# A minibinder against a bacterial DUF2849 domain-containing protein

An arginine stands out at the binding site of this bacterial DUF2849 domain-containing protein, a positive charge on a helix that also presents isoleucine, valine and leucine. The designs below are variants of a 91-residue helical minibinder directed at that site. All structures and effects on binding described here are computed predictions, not laboratory measurements.

Target sequence: MNLITGNDLKTGAVTWWTGDGWSTLIEDAVDAGDDAEAIATREEAARRVNVPYVVEAAPGPDGTPRPSHIKERVRALGPTVRPDLTLKPDDPQAIEQVI

Starting binder sequence: SRQQYAAALADISGYEKMVEELIKKAKRKVKAGRGTASENQLKVILQDLKVFLGFVRMVKRAKGLTLDKLRKLRDAIKQFMEEFKKDLEAQ

Backbone model:
Amino acid sequence: MNLITGNDLKTGAVTWWTGDGWSTLIEDAVDAGDDAEAIATREEAARRVNVPYVVEAAPGPDGTPRPSHIKERVRALGPTVRPDLTLKPDDPQAIEQVI
Amino acid sequence: SRQQYAAALADISGYEKMVEELIKKAKRKVKAGRGTASENQLKVILQDLKVFLGFVRMVKRAKGLTLDKLRKLRDAIKQFMEEFKKDLEAQ
Repeated sequence: MNLITGNDLKTGAVTWWTGDGWSTLIEDAVDAGDDAEAIATREEAARRVNVPYVVEAAPGPDGTPRPSHIKERVRALGPTVRPDLTLKPDDPQAIEQVI
Repeated sequence: SRQQYAAALADISGYEKMVEELIKKAKRKVKAGRGTASENQLKVILQDLKVFLGFVRMVKRAKGLTLDKLRKLRDAIKQFMEEFKKDLEAQ
């Protein structure tokens, strides 16, 4: 899977391409396939996302995309300056998804 | 052992403090870089550091981690902290 991630221009939140927009939830991310780089370029040029890039991933156990690299798995945990919009810090499932 | 577990947590707490200092530095660089070519990249580094700090704190609070797993997480945290430091200094 080729996901696209970047940062929201207004809030700075980690965000993921959904096929027709951007979501802070990696559960909403879609496989952009071979179009991923072109979509990222288009979305940056249109100023709908900041510093977008393509992330390799596979389907996780619950169908949530799992990025191939630990850095992006950490990004998926906590996208925002608003802590109330992040995964709970004490969730042991969250650590298992990163490692 | 319980002592080895506490030592690994102390290492992670040291890295946590270093990440907090990197966040302070990143905030200053975002302010100083306002309106420059570096502004967008600096904002991304700052946001990613905040997410990373949340992860470090999650590891410190986690229950039921084996010593081996905690040590692997500690080593990964150190490596990511060093990478963030380099990224921030490059801007």

At the start, binder helix 2 lies across the site, its Asp48 forming a salt bridge with target Arg75 and its Phe55 resting on target Val74, Leu77 and Val98. Binder helix 3 reaches target Ile70, Ile95, Glu96 and Ile99. Each design adds a mutation to the incumbent, the best design so far, and is compared with it.

## Gln3Asp

Consider Gln3Asp, which is predicted to leave binding alone. Binder position 3, in helix 1, makes no lasting contact with the target as either residue, so the added charge probably has nothing to act on. The incumbent stays.

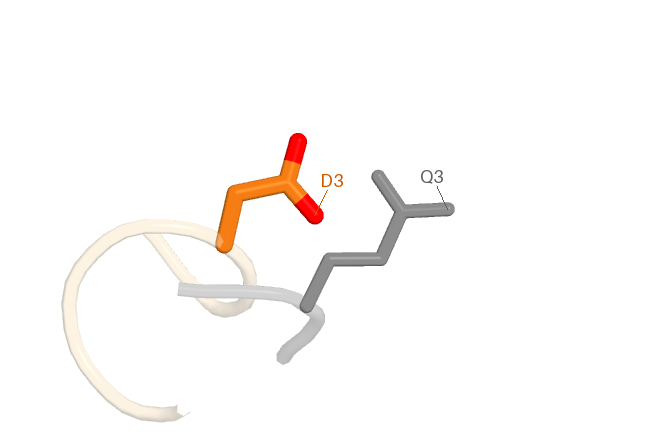
Gln3Asp, with the old side chain gray and the new one orange; target residues, blue in close-ups, are too distant to appear. In every panel, a dashed line is a polar contact in that particular model; the text counts only contacts that most of the models share.

## Val59Leu

A change is made to the binder: Val59Leu. The predicted outcome for binding is no change. Both side chains merely graze target Ile95 from helix 2, and binder Met58 loses its contact with that residue. The extra carbon seems to add no useful packing, and Val59 stays.

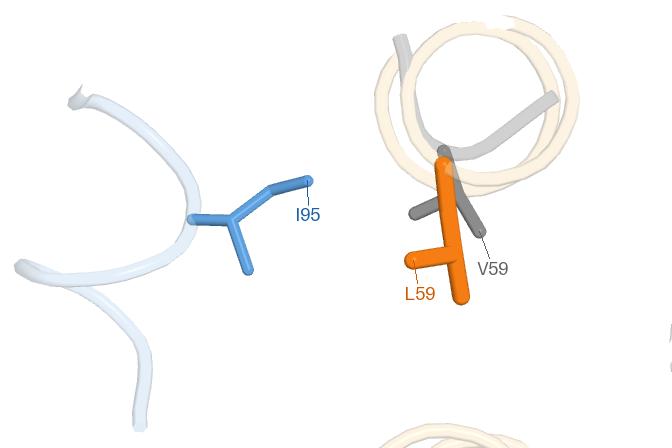
Val59Leu with target Ile95.

## Lys69Arg

The Lys69Arg variant's modelled grip is no tighter or looser than before. In binder helix 3, lysine forms a salt bridge with target Glu96 and leans on target Ile99, whereas arginine only brushes Glu96. Those contacts therefore appear dispensable. The incumbent keeps Lys69.

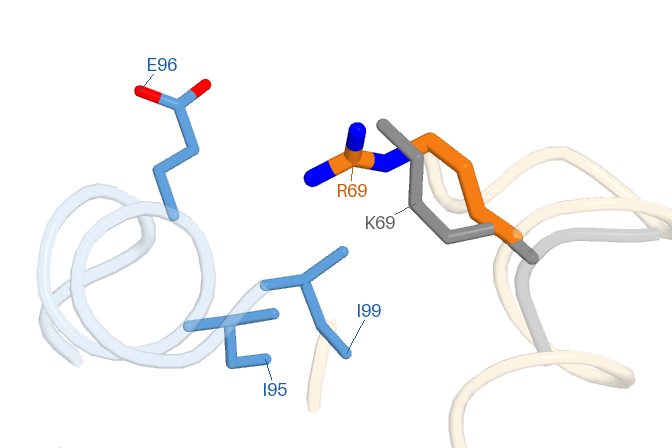
Lys69Arg with target Ile95, Glu96 and Ile99.

## Glu21Gly

Consider Glu21Gly, which has little effect on predicted binding. Neither residue engages the target from this spot in binder helix 1. Glycine generally destabilizes helices, but no cost shows here. The mutation is not carried forward.

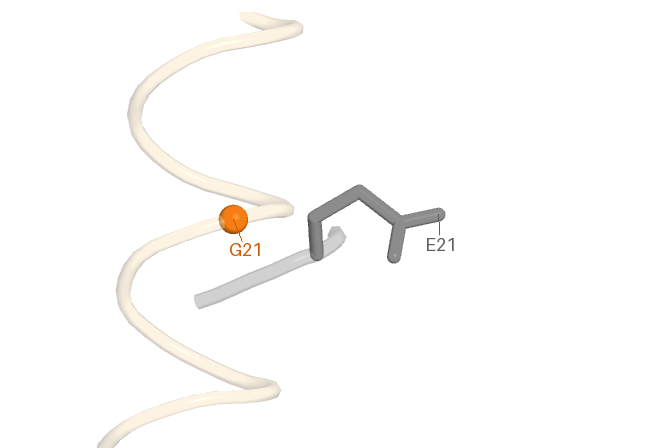
Glu21Gly, with no target residue near enough to draw.

## Asp48Glu

The binder receives Asp48Glu, and computed binding stays about the same. Glutamate is a methylene longer than aspartate but preserves the salt bridge from helix 2 to target Arg75, suggesting that the pairing tolerates either reach. Asp48 remains.

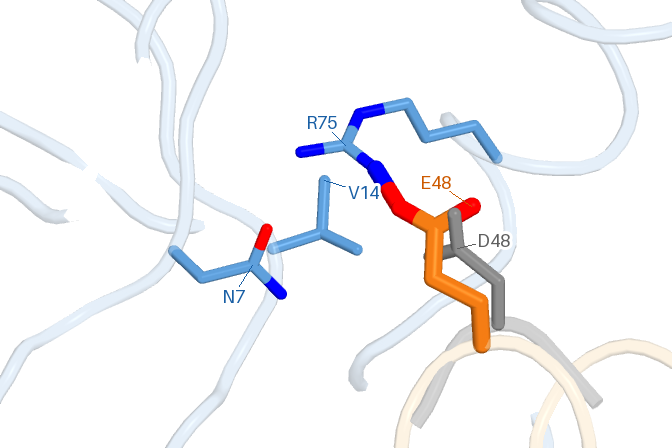
Asp48Glu with target Asn7, Val14 and Arg75.

## Asp48Ser

The Asp48Ser variant's predicted grip is looser than before. Short, neutral serine hardly reaches target Arg75, and the salt bridge disappears. Since both acids serve here, negative charge is probably what this binder position contributes. The incumbent keeps its aspartate.

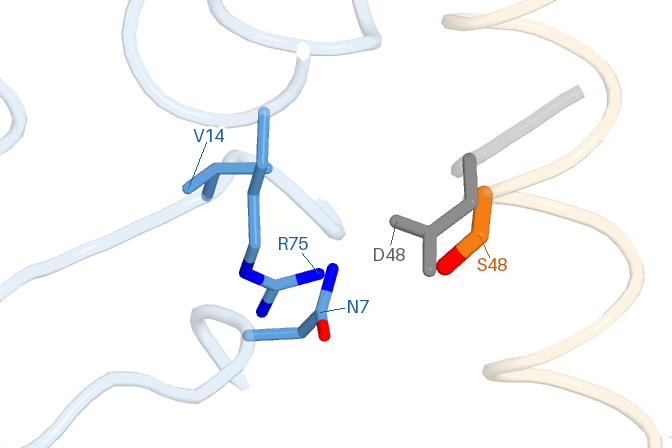
Asp48Ser with target Asn7, Val14 and Arg75.

## Val59Ile

Consider Val59Ile, which is expected to leave binding much as it is. Isoleucine, like valine and leucine, only skims target Ile95. The target seems indifferent among these aliphatic side chains, and binder Val59 stays.

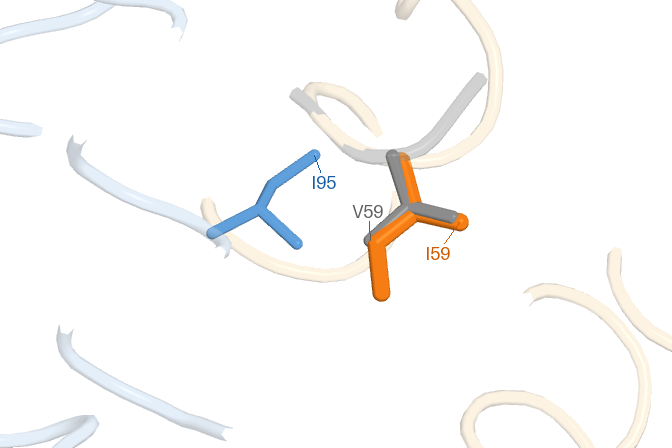
Val59Ile with target Ile95.

## Gln41Met

A change is made in binder helix 2: Gln41Met. Predicted binding holds level. Glutamine makes glancing contact with Val51 in a target loop, while methionine settles against it. The nonpolar pairing is chemically sensible but brings no clear benefit, so it is not adopted.

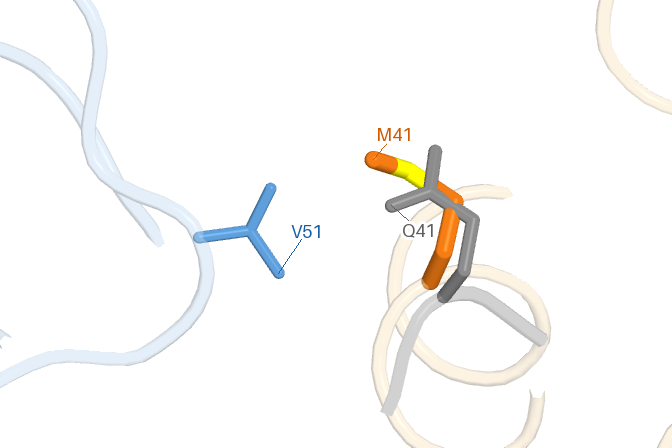
Gln41Met with target Val51.

## Phe55Ile

The Phe55Ile variant's modelled hold on the target is weaker. Isoleucine meets target Val74, Leu77 and Val98, just as phenylalanine does. Elsewhere, binder Asp48 and Phe52 gain packing against target Arg75 and Val74 respectively, while binder Gln47 and Met58 lose theirs against target Gly12 and Ile95. The broad ring may fill this hydrophobic patch better than a smaller, branched side chain. Phe55 stays.

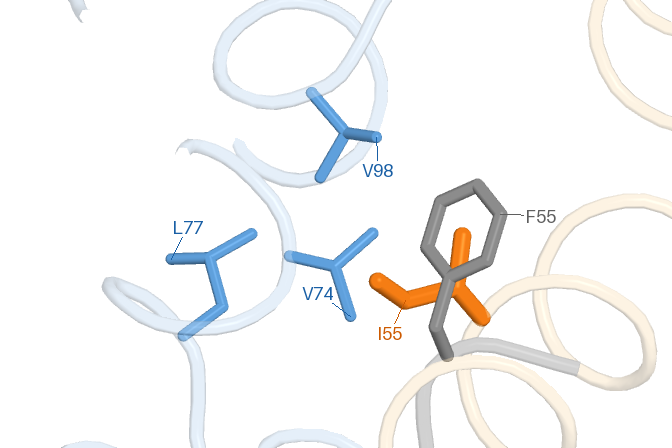
Phe55Ile with target Val74, Leu77 and Val98.

## Lys50Gln

Consider Lys50Gln, which leaves computed binding about where it was. Lysine in binder helix 2 lies against target Val81, whereas glutamine finds no consistent partner. That contact apparently matters little, and the incumbent is unchanged.

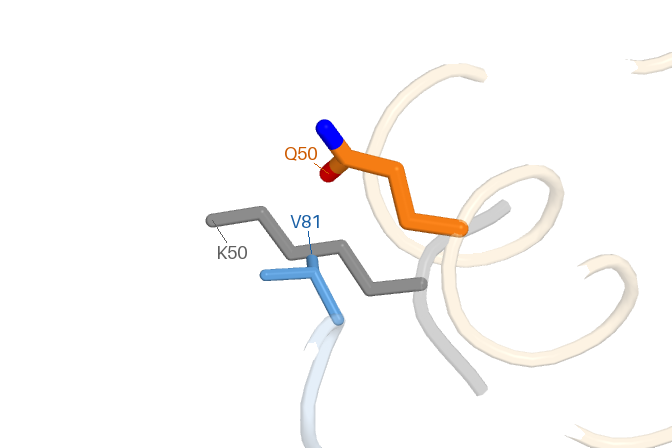
Lys50Gln with target Val81.

## Leu73Ala

A change is made in binder helix 3: Leu73Ala. The predicted outcome for binding is an improvement. Leucine presses against target Ile95 and Ile99, while alanine only grazes Ile99.

The neighbours rearrange. Binder Phe55 trades target Val74 for Ile95, binder Phe52 takes up Val74, and binder Asp48 adds packing against target Arg75, although binder Lys69 leaves target Ile99. Removing bulk may let helix 2 seat more comfortably. This design becomes the incumbent.

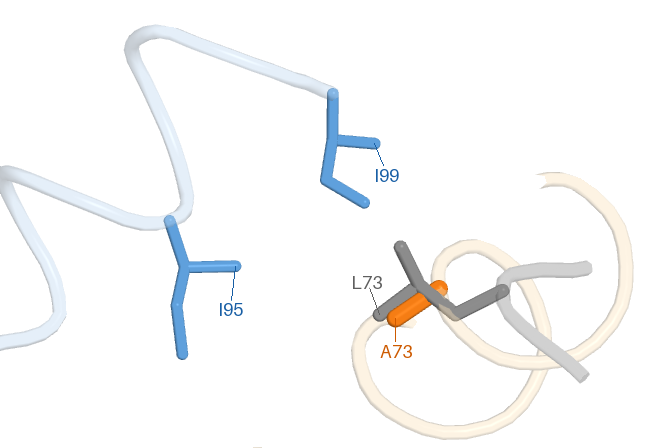
Leu73Ala with target Ile95 and Ile99.

## Lys69Ser

The Lys69Ser variant's predicted grip matches the incumbent's. Serine replaces lysine's packing and salt bridge at target Glu96 with a hydrogen bond. Binder Lys63 gains a backbone-to-backbone hydrogen bond with target Asp90, binder Leu65 meets target Pro92, and target Val74 exchanges binder Phe52 and Phe80 for Phe55. As with arginine, losing the salt bridge carries no evident net cost. Lys69 stays.

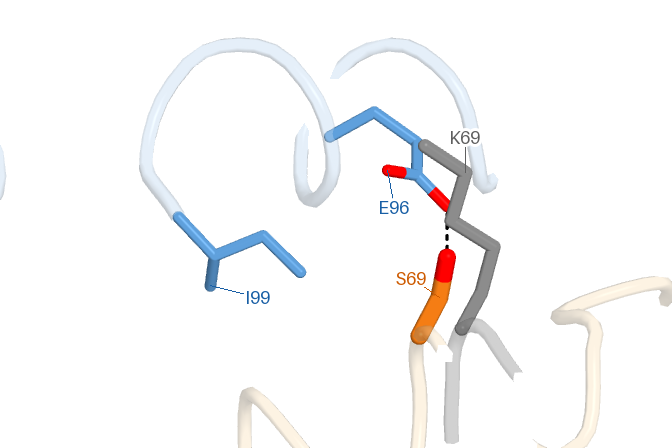
Lys69Ser with target Glu96 and Ile99.

## Phe84Glu

Consider Phe84Glu, which is predicted to improve binding. Phenylalanine at this position in binder helix 3 has no stable target contact. Glutamate lies along target Lys71 and forms a salt bridge with it, and binder Lys69 regains target Ile99. Replacing an idle ring with a complementary charge plausibly explains the gain. The mutation joins Leu73Ala in the incumbent.

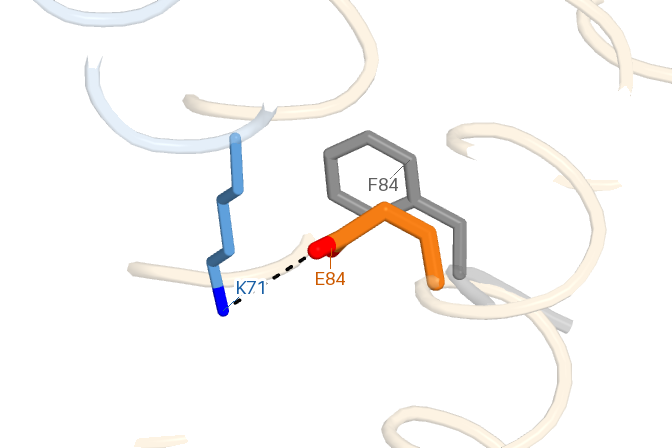
Phe84Glu with target Lys71.

## Phe80Val

The binder receives Phe80Val, and computed binding improves. In the incumbent, this helix 3 ring lies against target Lys71 and Val74, whereas valine sits against target Ile70. A compact hydrophobic residue may fit this part of the target helix with less crowding. Val80 is carried forward.

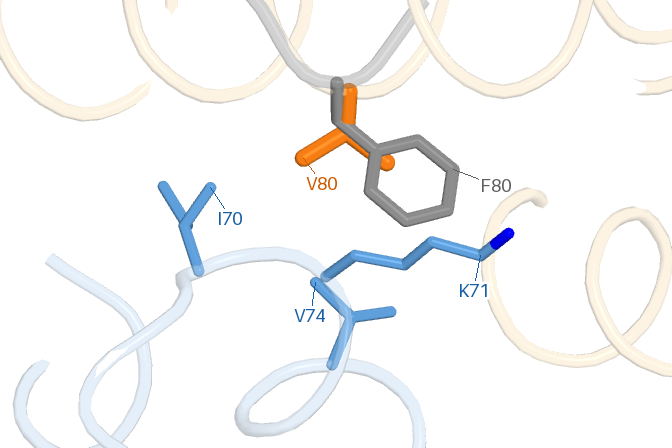
Phe80Val with target Ile70, Lys71 and Val74.

## Asp87Tyr

The Asp87Tyr variant's modelled grip is looser than before. Aspartate, near the end of binder helix 3, forms a salt bridge with target Lys71. Tyrosine rests on that lysine but cannot balance its charge. Binder Asp48 picks up a salt bridge to Lys71, apparently without making up the loss. Asp87 stays.

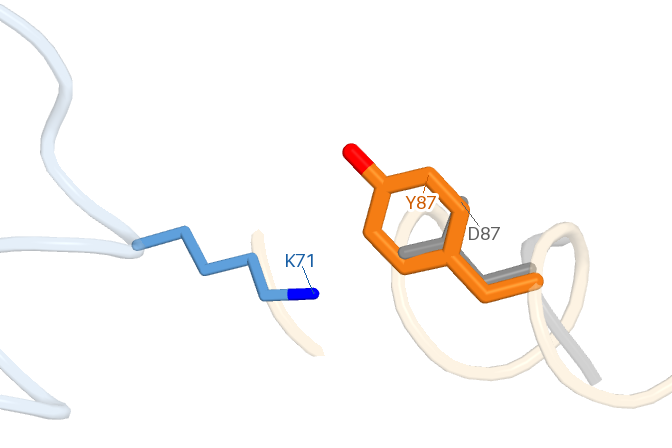
Asp87Tyr with target Lys71.

## Glu84Lys

Consider Glu84Lys, which is predicted to worsen binding. Glutamate's packing and salt bridge with target Lys71 vanish, and the new lysine finds no lasting partner. Binder Asp87 also loses its bridge to Lys71, although binder Val80 gains contact there. A positive charge probably disturbs the acidic surroundings that suit the target lysine. The incumbent keeps Glu84.

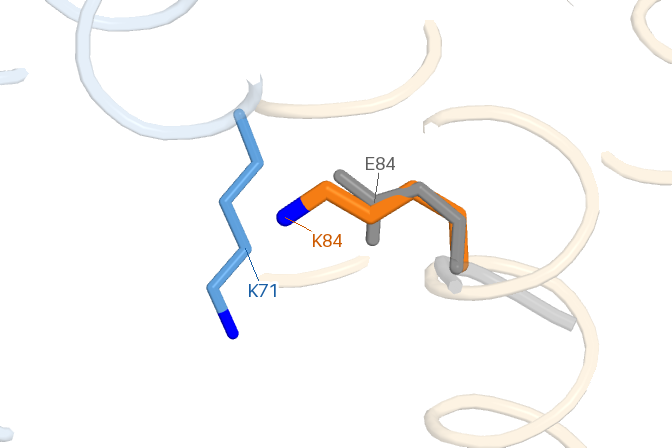
Glu84Lys with target Lys71.

## Ala76Tyr

A change is made in binder helix 3: Ala76Tyr. The predicted outcome for binding is a decline. Alanine lightly touches target Ile70 and Ile99, while tyrosine presses against both. Binder Phe55 gains target Val74, but binder Leu65 loses target Ile95. Despite its fuller contact, the large ring may act as a wedge between the proteins. Ala76 stays.

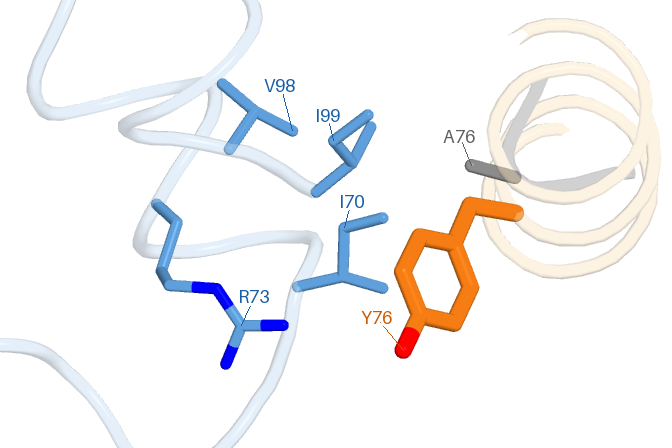
Ala76Tyr with target Ile70, Arg73, Val98 and Ile99.

## Phe52Leu

The Phe52Leu variant's predicted grip is tighter than before. Phenylalanine in binder helix 2 rests on target Val74, which leucine scarcely reaches. Binder Val80 gains contact with target Lys71, while binder Glu84 loses both its packing and its salt bridge there. These contacts do not explain the improvement, though relief of crowding is possible. This design becomes the incumbent.

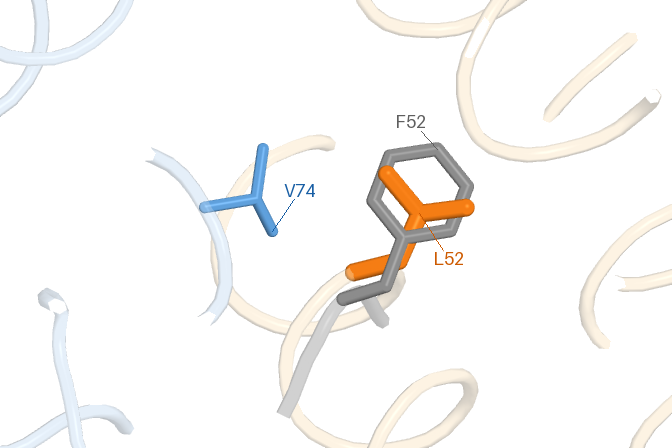
Phe52Leu with target Val74.

## Phe52Leu/Leu73Ala/Phe80Val/Phe84Glu

The best design overall carries Phe52Leu/Leu73Ala/Phe80Val/Phe84Glu. Its predicted binding is far better than that of the start, and its interface is modelled with confidence.

Final binder sequence: SRQQYAAALADISGYEKMVEELIKKAKRKVKAGRGTASENQLKVILQDLKVLLGFVRMVKRAKGLTLDKLRKARDAIKQVMEEEKKDLEAQ

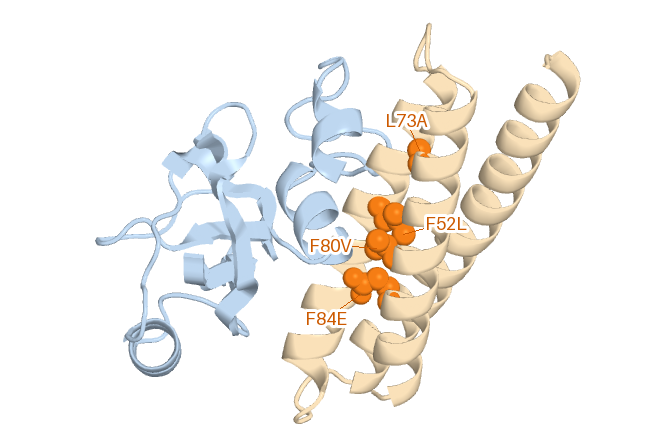
The whole final complex, with the target pale blue, the binder pale orange and side chains that differ from the start as orange spheres.

## What this target wants from a binder

The predictions favor a hydrophobic centre with acids facing the target's basic residues. Binder Phe55 covers target Leu77, Ile95 and Val98 in the final model, and its ring is preferred to isoleucine. Binder Val44, Val51 and Met58 extend the nonpolar surface, though no design tests them.

Binder position 48 does best with aspartate or glutamate opposite target Arg75. Near target Lys71, the predictions favor binder Asp87 and Glu84, although the Glu84 salt bridge is absent from the final model. Serine at 48, tyrosine at 87 and lysine at 84 are best avoided.

Around the centre, smaller nonpolar side chains are favored on the binder: leucine at 52, alanine at 73 and 76, and valine at 80. The bulkier alternative at each, aromatic at 52, 76 and 80 and leucine at 73, gives weaker predicted binding despite making direct contact. The mutations tried at binder positions 3, 21, 41, 50, 59 and 69 make little difference. Overall, the predictions favor keeping Phe55, matching target Arg75 and Lys71 with acids, and avoiding excess bulk against target Ile70, Val74, Ile95 and Ile99.